Side-chain swaps in a minibinder for HypC

The target was the bacterial hydrogenase expression/formation protein HypC: MCLGVPGKVVEVNEMTALVDFWGVRKPVMLHVVDEPVSPGDYVLVHVGFAIRRIPPEEVENTLAFYEALLRTTEEDLLRAEIRDELRSMEEGP

The starting design was a 93-residue minibinder: SYLYRLKRWLKRKKEEFIRSLFRIFSRWARLNLGVDLSDEDLGFVKKIIKELIKKTKDKENRRNLKFFLRLFNDFMRFFKLVFKIIDEEIANQ

Predicted complex (target, then binder):
């Protein structure tokens, strides 16, 4: 599933954030986010970039949407997509 | 060069996103709206989502359709901005 992965921002250093993805922490680039990002925020991440900050009022519904997709697409597929996304952050092209 | 390879890799990721979104959306639409989509609809997914929003009266289904549309728009914005950054870096070489 290549729909991005939501994660919780742990810390921010200029244009990079450390983001937690279900216990796995990876650096994420902030170059294309159109809003400031702070620790505790949630971001949607793809190919090592934060695509956008998830507004606080939408966090619960957004997480529920992704979890509902998981139940319809099987948990093993989600784990593979998360693993592939995290791997792409380490390796690049 | 590295920047040209990165751009090609990102073009592939954009194509993968569009196909993944279409596959997941098509399954969701069949299960929840009774709508069958074919591979010919791939190039029109945004238009189809917009048209279904107009026709769908169920509040939960409309909310999920709007979420699919927002997800599509967020990713297209992301790819546009990242390609712009790469193109600017190529021009500076």
């Amino acid at each position: 599933m290549c729909l991005g992965v939501p994660g919780k921002v742990v810390e921010v250093n200029e244009m990079t954030a450390l983001v937690d993805f279900w216990g796995v922490r990876k650096p994420v680039m902030l170059h294309v986010v159109d809003e400031p990002v702070s620790p505790g925020d949630y971001v949607l991440v793809h190919v090592g970039f934060a695509i956008r900050r998830i507004p606080p009022e939408e966090v619960e519904n957004t997480l529920a949407f992704y979890e509902a997709l998981l139940r319809t697409t099987e948990e093993d597929l989600l784990r593979a997509e998360i693993r592939d996304e995290l791997r792409s952050m380490e390796e690049g092209p | 060069s590295y920047l040209y390879r990165l751009k090609r890799w990102l073009k592939r990721k954009k194509e993968e996103f569009i196909r993944s979104l279409f596959r997941i959306f098509s399954r969701w639409a069949r299960l929840n709206l009774g709508v069958d989509l074919s591979d010919e609809d791939l190039g029109f997914v945004k238009k189809i989502i917009k048209e279904l929003i107009k026709k769908t009266k169920d509040k939960e289904n409309r909310r999920n359709l709007k979420f699919f549309l927002r997800l599509f728009n967020d990713f297209m914005r992301f790819f546009k901005l990242v390609f712009k950054i790469i193109d600017e870096e190529i021009a500076n070489q």

The site on HypC ran from the N-terminal Met1 and Leu3 across strands bearing Leu44, His46, Phe49, Ile51 and Arg52 to a helical stretch around Phe65 and Thr72. Loops supplied Val32, Asp34, Val47 and the C-terminal Pro93. The binder faced this surface with its first and third helices.

All the structures and binding effects described here were computed, and none was measured. Each mutant was made from the working design, meaning the best one so far, and compared with it.

The first mutant, S20L/V82Y, greatly reduced predicted binding. The binder's Ser20, in helix 1, and Val82, in helix 3, had only grazed the target's Cys2 and Val32, respectively. Either larger side chain may have crowded the interface, but the mutant could not be placed reliably on HypC, and the two effects could not be separated.

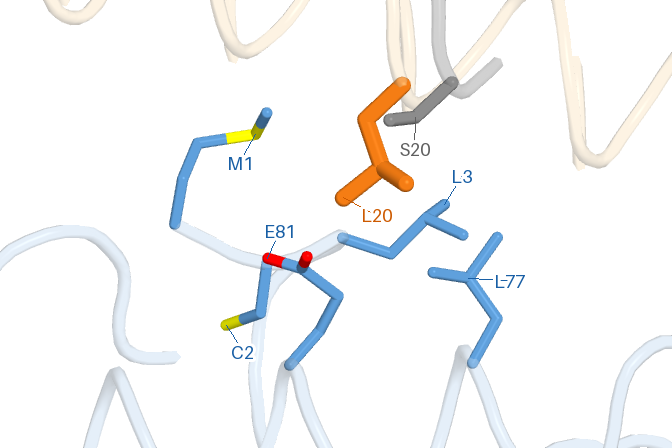
S20L, with the old side chain in gray, the new one in orange, and target residues including Met1, Cys2 and Glu81 in blue. Only one of the repeated predictions is pictured each time, with dashes for its possible hydrogen bonds; the description keeps to bonds found in a majority of the models.

W9F/D74Q had a strongly negative predicted effect. The binder's Trp9 had rested against the target's Val47 and Pro93, while its Asp74 formed a salt bridge with HypC's Arg52. No dependable complex emerged. Phenylalanine offers less surface than tryptophan and glutamine has no charge, so either swap could have been costly.

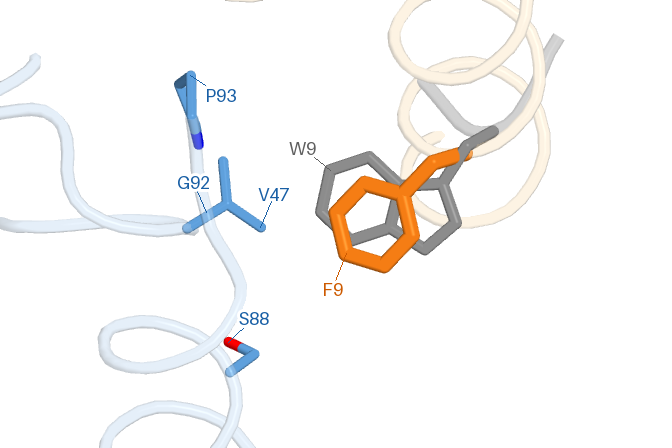
W9F beside the target's Val47, Ser88, Gly92 and Pro93.

With L10E/F75D, predicted binding was sharply reduced. The binder's Leu10 had just reached the target's Val47, whereas its Phe75 sat among HypC's Leu3, Gly4, His46 and Ile51. The mutant's position was uncertain. Carboxylates are costly to strip of water, which may explain why the pair suited this largely nonpolar surface poorly.

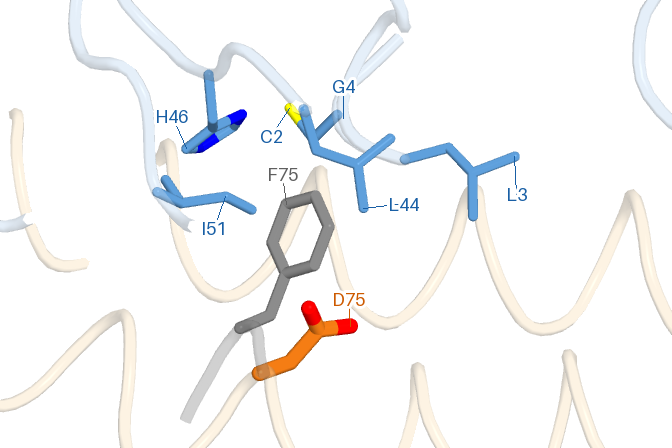
F75D among the target's Leu3, Gly4, His46 and Ile51.

F67Q left predicted binding essentially unchanged. In binder helix 3, Phe67 had lain across the target's Thr62, Phe65 and Tyr66, and glutamine kept only the contact with Phe65. The ring's wider reach apparently added little. The starting sequence remained the working design.

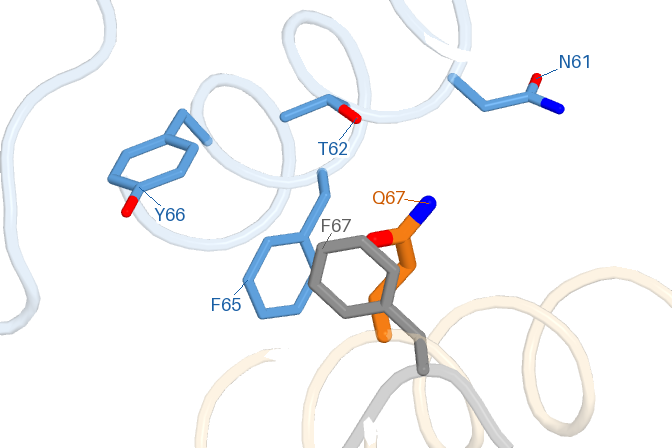
F67Q facing the target's Asn61, Thr62, Phe65 and Tyr66.

F75V improved predicted binding and became the working design. Valine gave up the ring's contacts with the target's Leu3 and Gly4 but kept His46 and Ile51. Elsewhere, the binder's Phe17 gained contact with HypC's His46, and its Arg27 with HypC's Thr73 and Glu74. A smaller nonpolar residue in helix 3 may have let helix 1 settle more snugly.

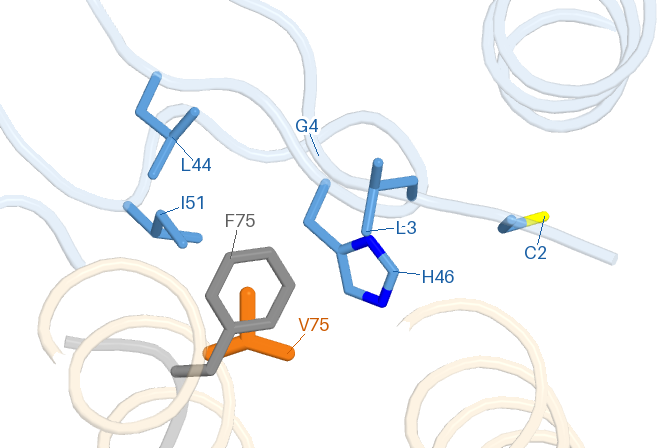
F75V with the target's Leu3, Gly4, His46 and Ile51.

L71K was expected to reduce affinity severely. Leu71, in binder helix 3, had nestled against the target's Leu3 and Leu44, and the lysine version gave no trustworthy model of the complex. A charged amine was probably a poor match for leucines, which offer it no polar partner.

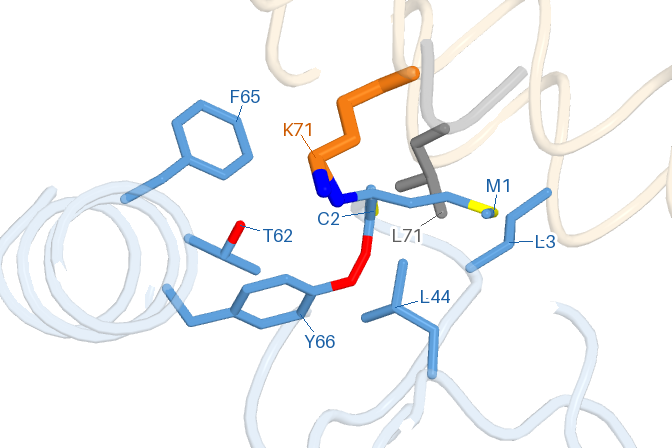
L71K near the target's Leu3, Leu44, Phe65 and Tyr66.

At the same position, L71Y also greatly reduced predicted binding, again without a clear placement. Tyrosine is uncharged, but it is bulkier than leucine and ends in a hydroxyl. Together, these mutants suggested that the space by the target's Leu3 and Leu44 suited a nonpolar side chain of moderate size.

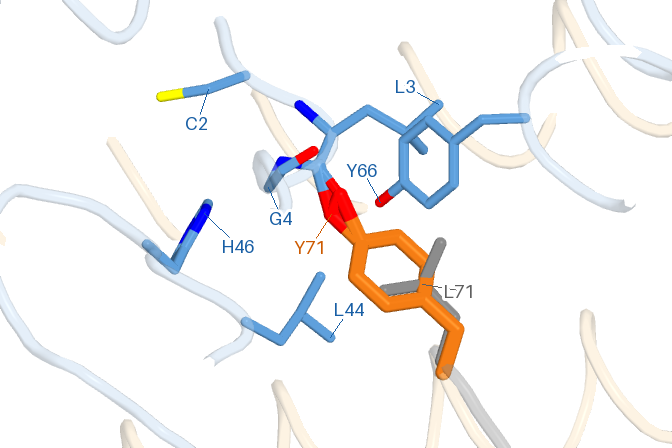
L71Y near the target's Leu3, Leu44, His46 and Tyr66.

The predicted effect of Y2A was neutral, and the swap was not kept. Tyr2, at the start of binder helix 1, had only brushed the target's Pro93, and alanine made no lasting contact. There seemed to be little to lose here.

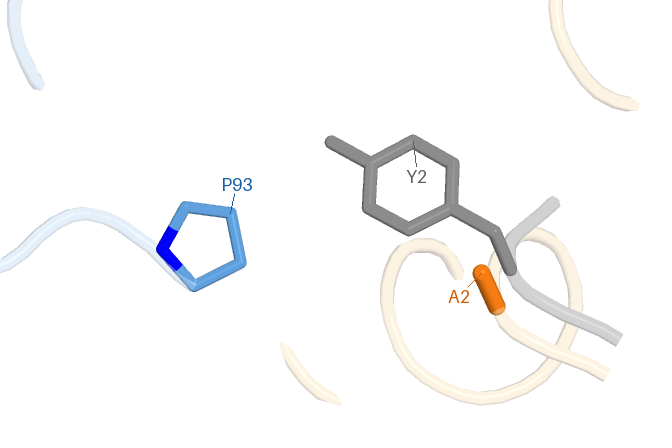
Y2A and the target's Pro93.

Predicted binding was about the same with L6M, so the working design kept Leu6. Methionine, another nonpolar residue of similar size, leaned on the target's Pro93 as leucine had. A contact between the binder's Arg27 and the target's Glu74 disappeared at no evident cost.

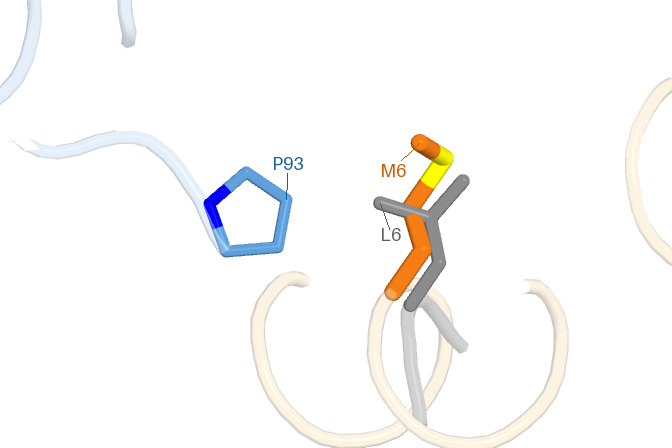
L6M beside the target's Pro93.

W9Y/S20Y had a large negative effect on predicted binding. The binder's Trp9 had touched the target's Gly92 and Pro93, but Tyr9 found no steady partner. At binder position 20, tyrosine lay against HypC's Met1, Leu3 and Glu81 but lost serine's hydrogen bond to Glu81. Further along, the binder's Arg27 parted from the target's Thr73 and Glu74, and its Leu31 from Thr72. One or both swaps may have shifted helix 1.

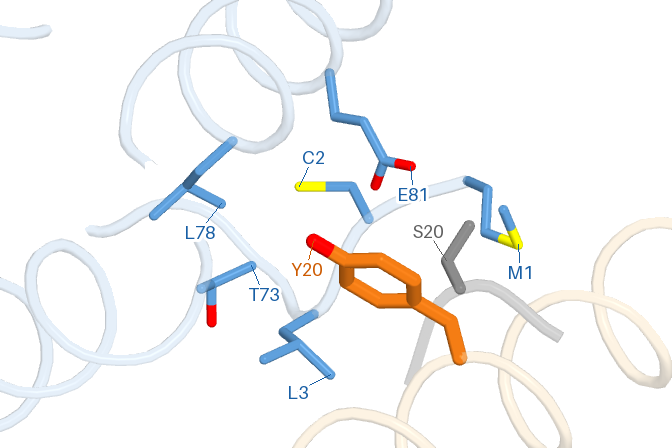
S20Y among the target's Met1, Cys2, Leu3 and Glu81.

F67Q/L81R was expected to enhance affinity, and both swaps entered the working design. The binder's Gln67 kept the target's Phe65 while letting go of Asn61 and Thr62. Further along helix 3, Leu81 had simply rested on HypC's Val32, whereas arginine hydrogen-bonded to that residue's backbone and formed a salt bridge with nearby Asp34. Since F67Q alone had been neutral, L81R probably supplied the gain, though that comparison came from an earlier design.

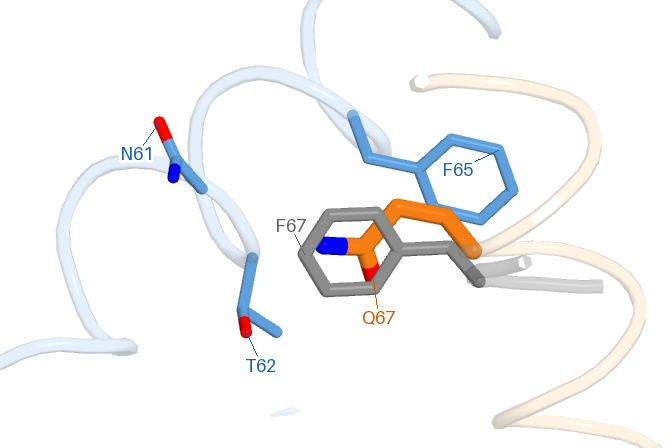
F67Q opposite the target's Asn61, Thr62 and Phe65.

R27K made no appreciable difference to predicted binding and was set aside. The binder's Arg27 had lain along the target's Thr73 and Glu74, forming a salt bridge with the latter, while lysine scarcely reached either. That salt bridge apparently contributed little, as often happens where water competes for the charges.

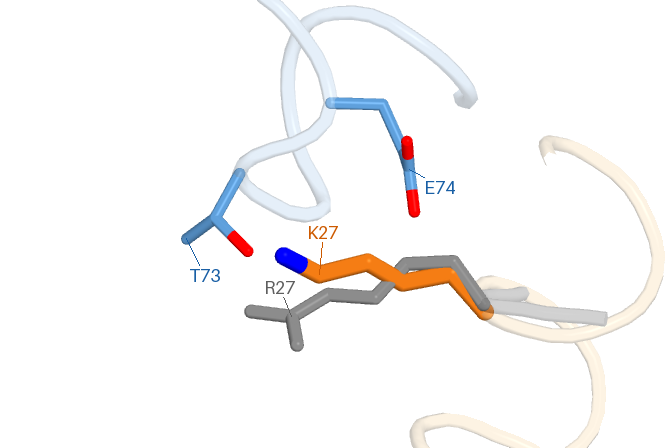
R27K next to the target's Thr73 and Glu74.

D74K drastically reduced predicted binding. Asp74, in binder helix 3, had touched the target's Leu44 and paired with its Arg52. The mutant could not be positioned with confidence, but reversing the charge plausibly turned attraction into repulsion. This agreed with the earlier double mutant that had also removed the aspartate.

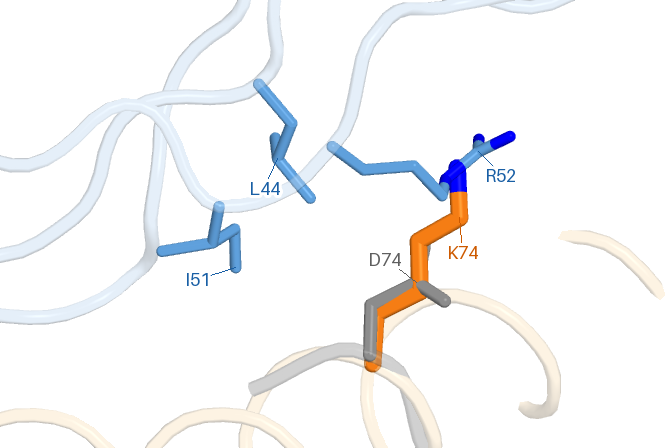
D74K laid onto the earlier design's pose, with the target's Leu44, Ile51 and Arg52.

For E16R, the predicted effect was strongly negative. Glu16, in binder helix 1, had made only glancing contact with the target's Cys2, and arginine lay against its Met1. These contacts did not explain so large a loss.

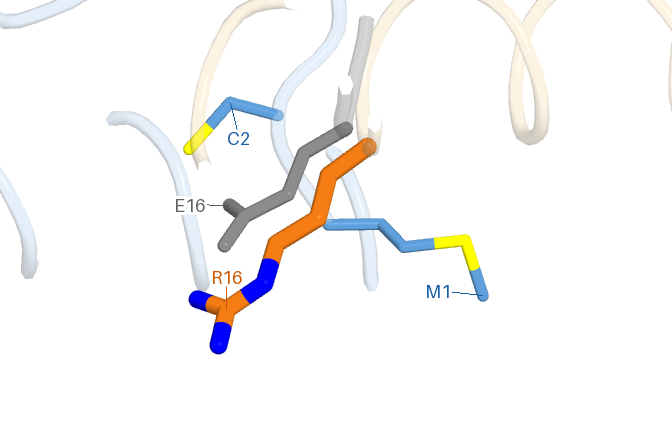
E16R by the target's Met1 and Cys2.

V75Y was expected to reduce affinity greatly. The binder's Val75 had sat against the target's His46, and with tyrosine no convincing arrangement was found. The swap restored a ring where valine had already outperformed phenylalanine, and added a hydroxyl that may have been hard to accommodate.

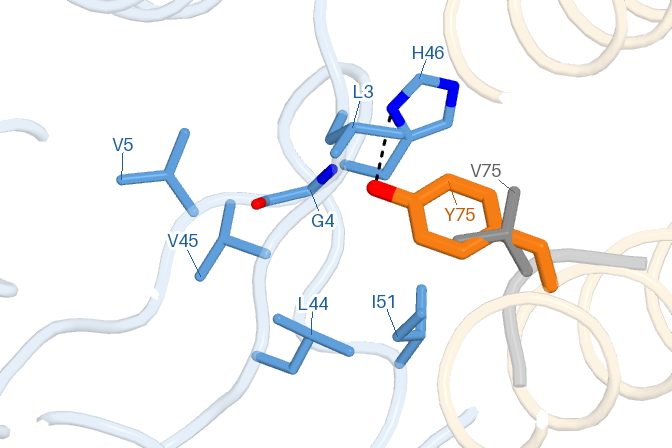
V75Y amid the target's Leu3, Gly4, Leu44, His46 and Ile51.

Predicted binding improved with F79Y, which was carried forward. Phe79, in binder helix 3, already touched the target's His46, and tyrosine kept that contact while adding a hydrogen bond. New packing also appeared between the binder's Arg70, Val75 and Arg81 and the target's Arg52, Ile51 and Val32, respectively. Here, one helical turn from position 75, the hydroxyl had a partner, which likely explained the benefit.

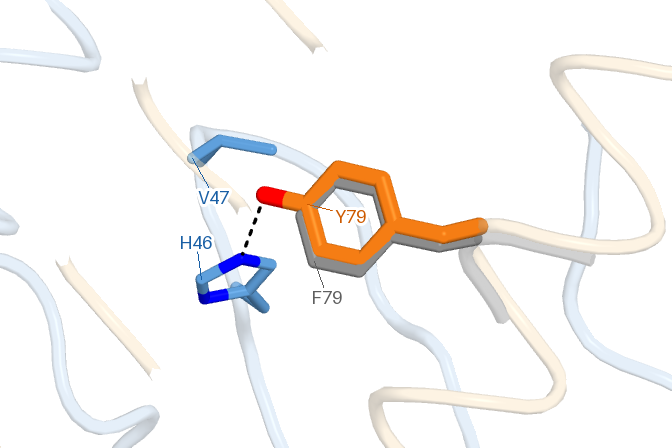
F79Y alongside the target's His46 and Val47.

F17L led to a steep reduction in predicted binding. Phe17, in binder helix 1, had spanned the target's Leu3 and His46, and the mutant's placement was unresolved. Leucine is also hydrophobic, so the reach and flat face of the ring probably mattered.

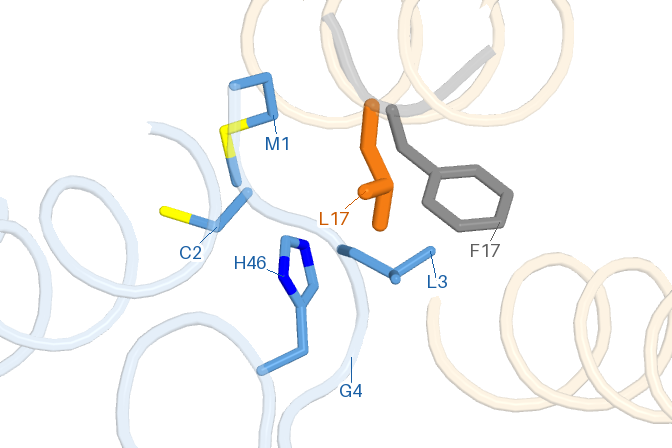
F17L with the target's Met1, Leu3 and His46.

L10F/I24W had a positive predicted effect and became the working design. The binder's Leu10 had hardly met the target's Val47, but Phe10 reached HypC's Phe49. At binder position 24, tryptophan kept isoleucine's contact with the target's Leu69 and traded Leu77 and Glu81 for Leu3 and Thr73. The binder's Arg27, Trp28 and Leu31 also closed onto HypC's Thr72. Broader packing along helix 1 seemed to outweigh the losses, which included a salt bridge from the binder's Arg23 to the target's Glu81. Neither swap was tested alone.

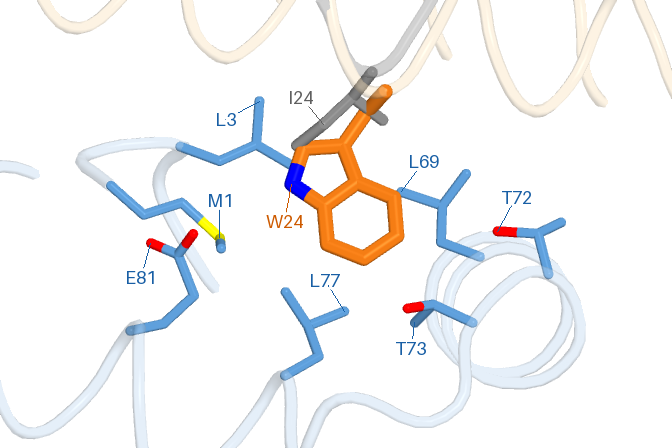
I24W among the target's Leu3, Leu69, Thr73, Leu77 and Glu81.

R23K/V75L reduced predicted binding and was dropped. Binder residue 23 only skimmed the target's Met1 before and after. Leu75 kept valine's contact with HypC's His46 and added Ile51, but the binder's Phe17 lost its hold on His46, despite gains elsewhere. This fitted the idea that bulk at position 75 held helix 1 away, although R23K could have contributed.

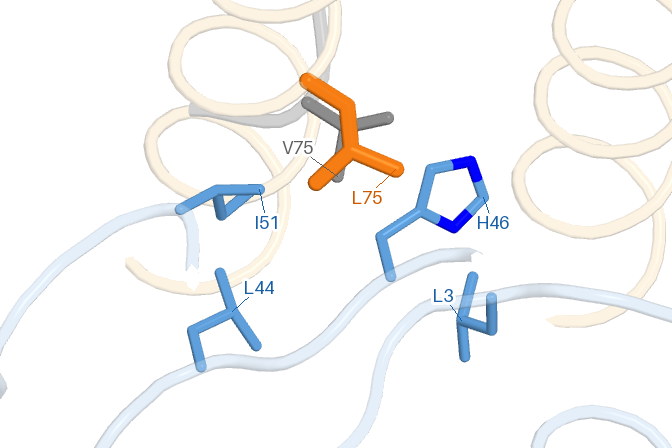
V75L beside the target's Leu3, Leu44, His46 and Ile51.

The best design overall carried L10F/I24W/F67Q/F75V/F79Y/L81R, with a confidently modelled interface and predicted binding greatly improved over the start: SYLYRLKRWFKRKKEEFIRSLFRWFSRWARLNLGVDLSDEDLGFVKKIIKELIKKTKDKENRRNLKQFLRLFNDVMRFYKRVFKIIDEEIANQ

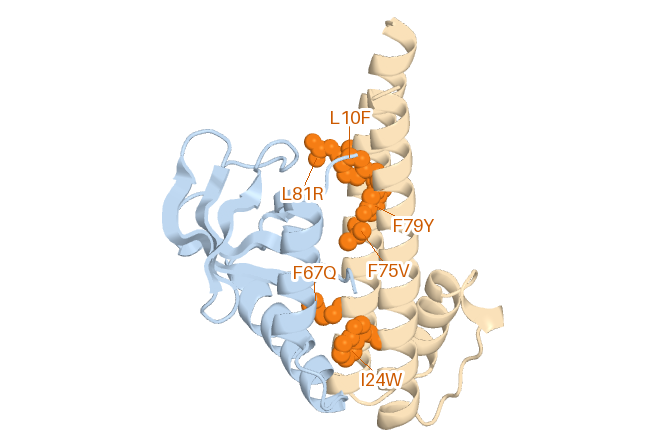
The whole final complex, with HypC in pale blue, the binder in pale orange, and side chains that differ from the start as orange spheres.

Against HypC, the predictions favored a closely fitted nonpolar core over the target's Leu3, Leu44, His46 and Ile51. On the binder, that meant an aromatic ring at position 17, leucine at 71 and a small residue such as valine at 75, with Tyr79 hydrogen-bonding to HypC's His46. The binder's Phe78 also made broad contact, but was never varied. Large aromatics at binder positions 10 and 24, favored as a pair, extended the packing over the target's Phe49 and the region around its Thr72.

Around that core, the predictions favored complementary charges, with the binder's Asp74 facing the target's Arg52 and its Arg81 facing the target's Asp34. Binder positions 2, 6, 27 and 67 tolerated the swaps tried. The changes to avoid were charge or bulk at 71, a large side chain at 75, loss of the ring at 17, and positive charge at 74 or 16. Replacing the binder's Trp9 or enlarging its Ser20 also looked risky, though that evidence came only from double mutants.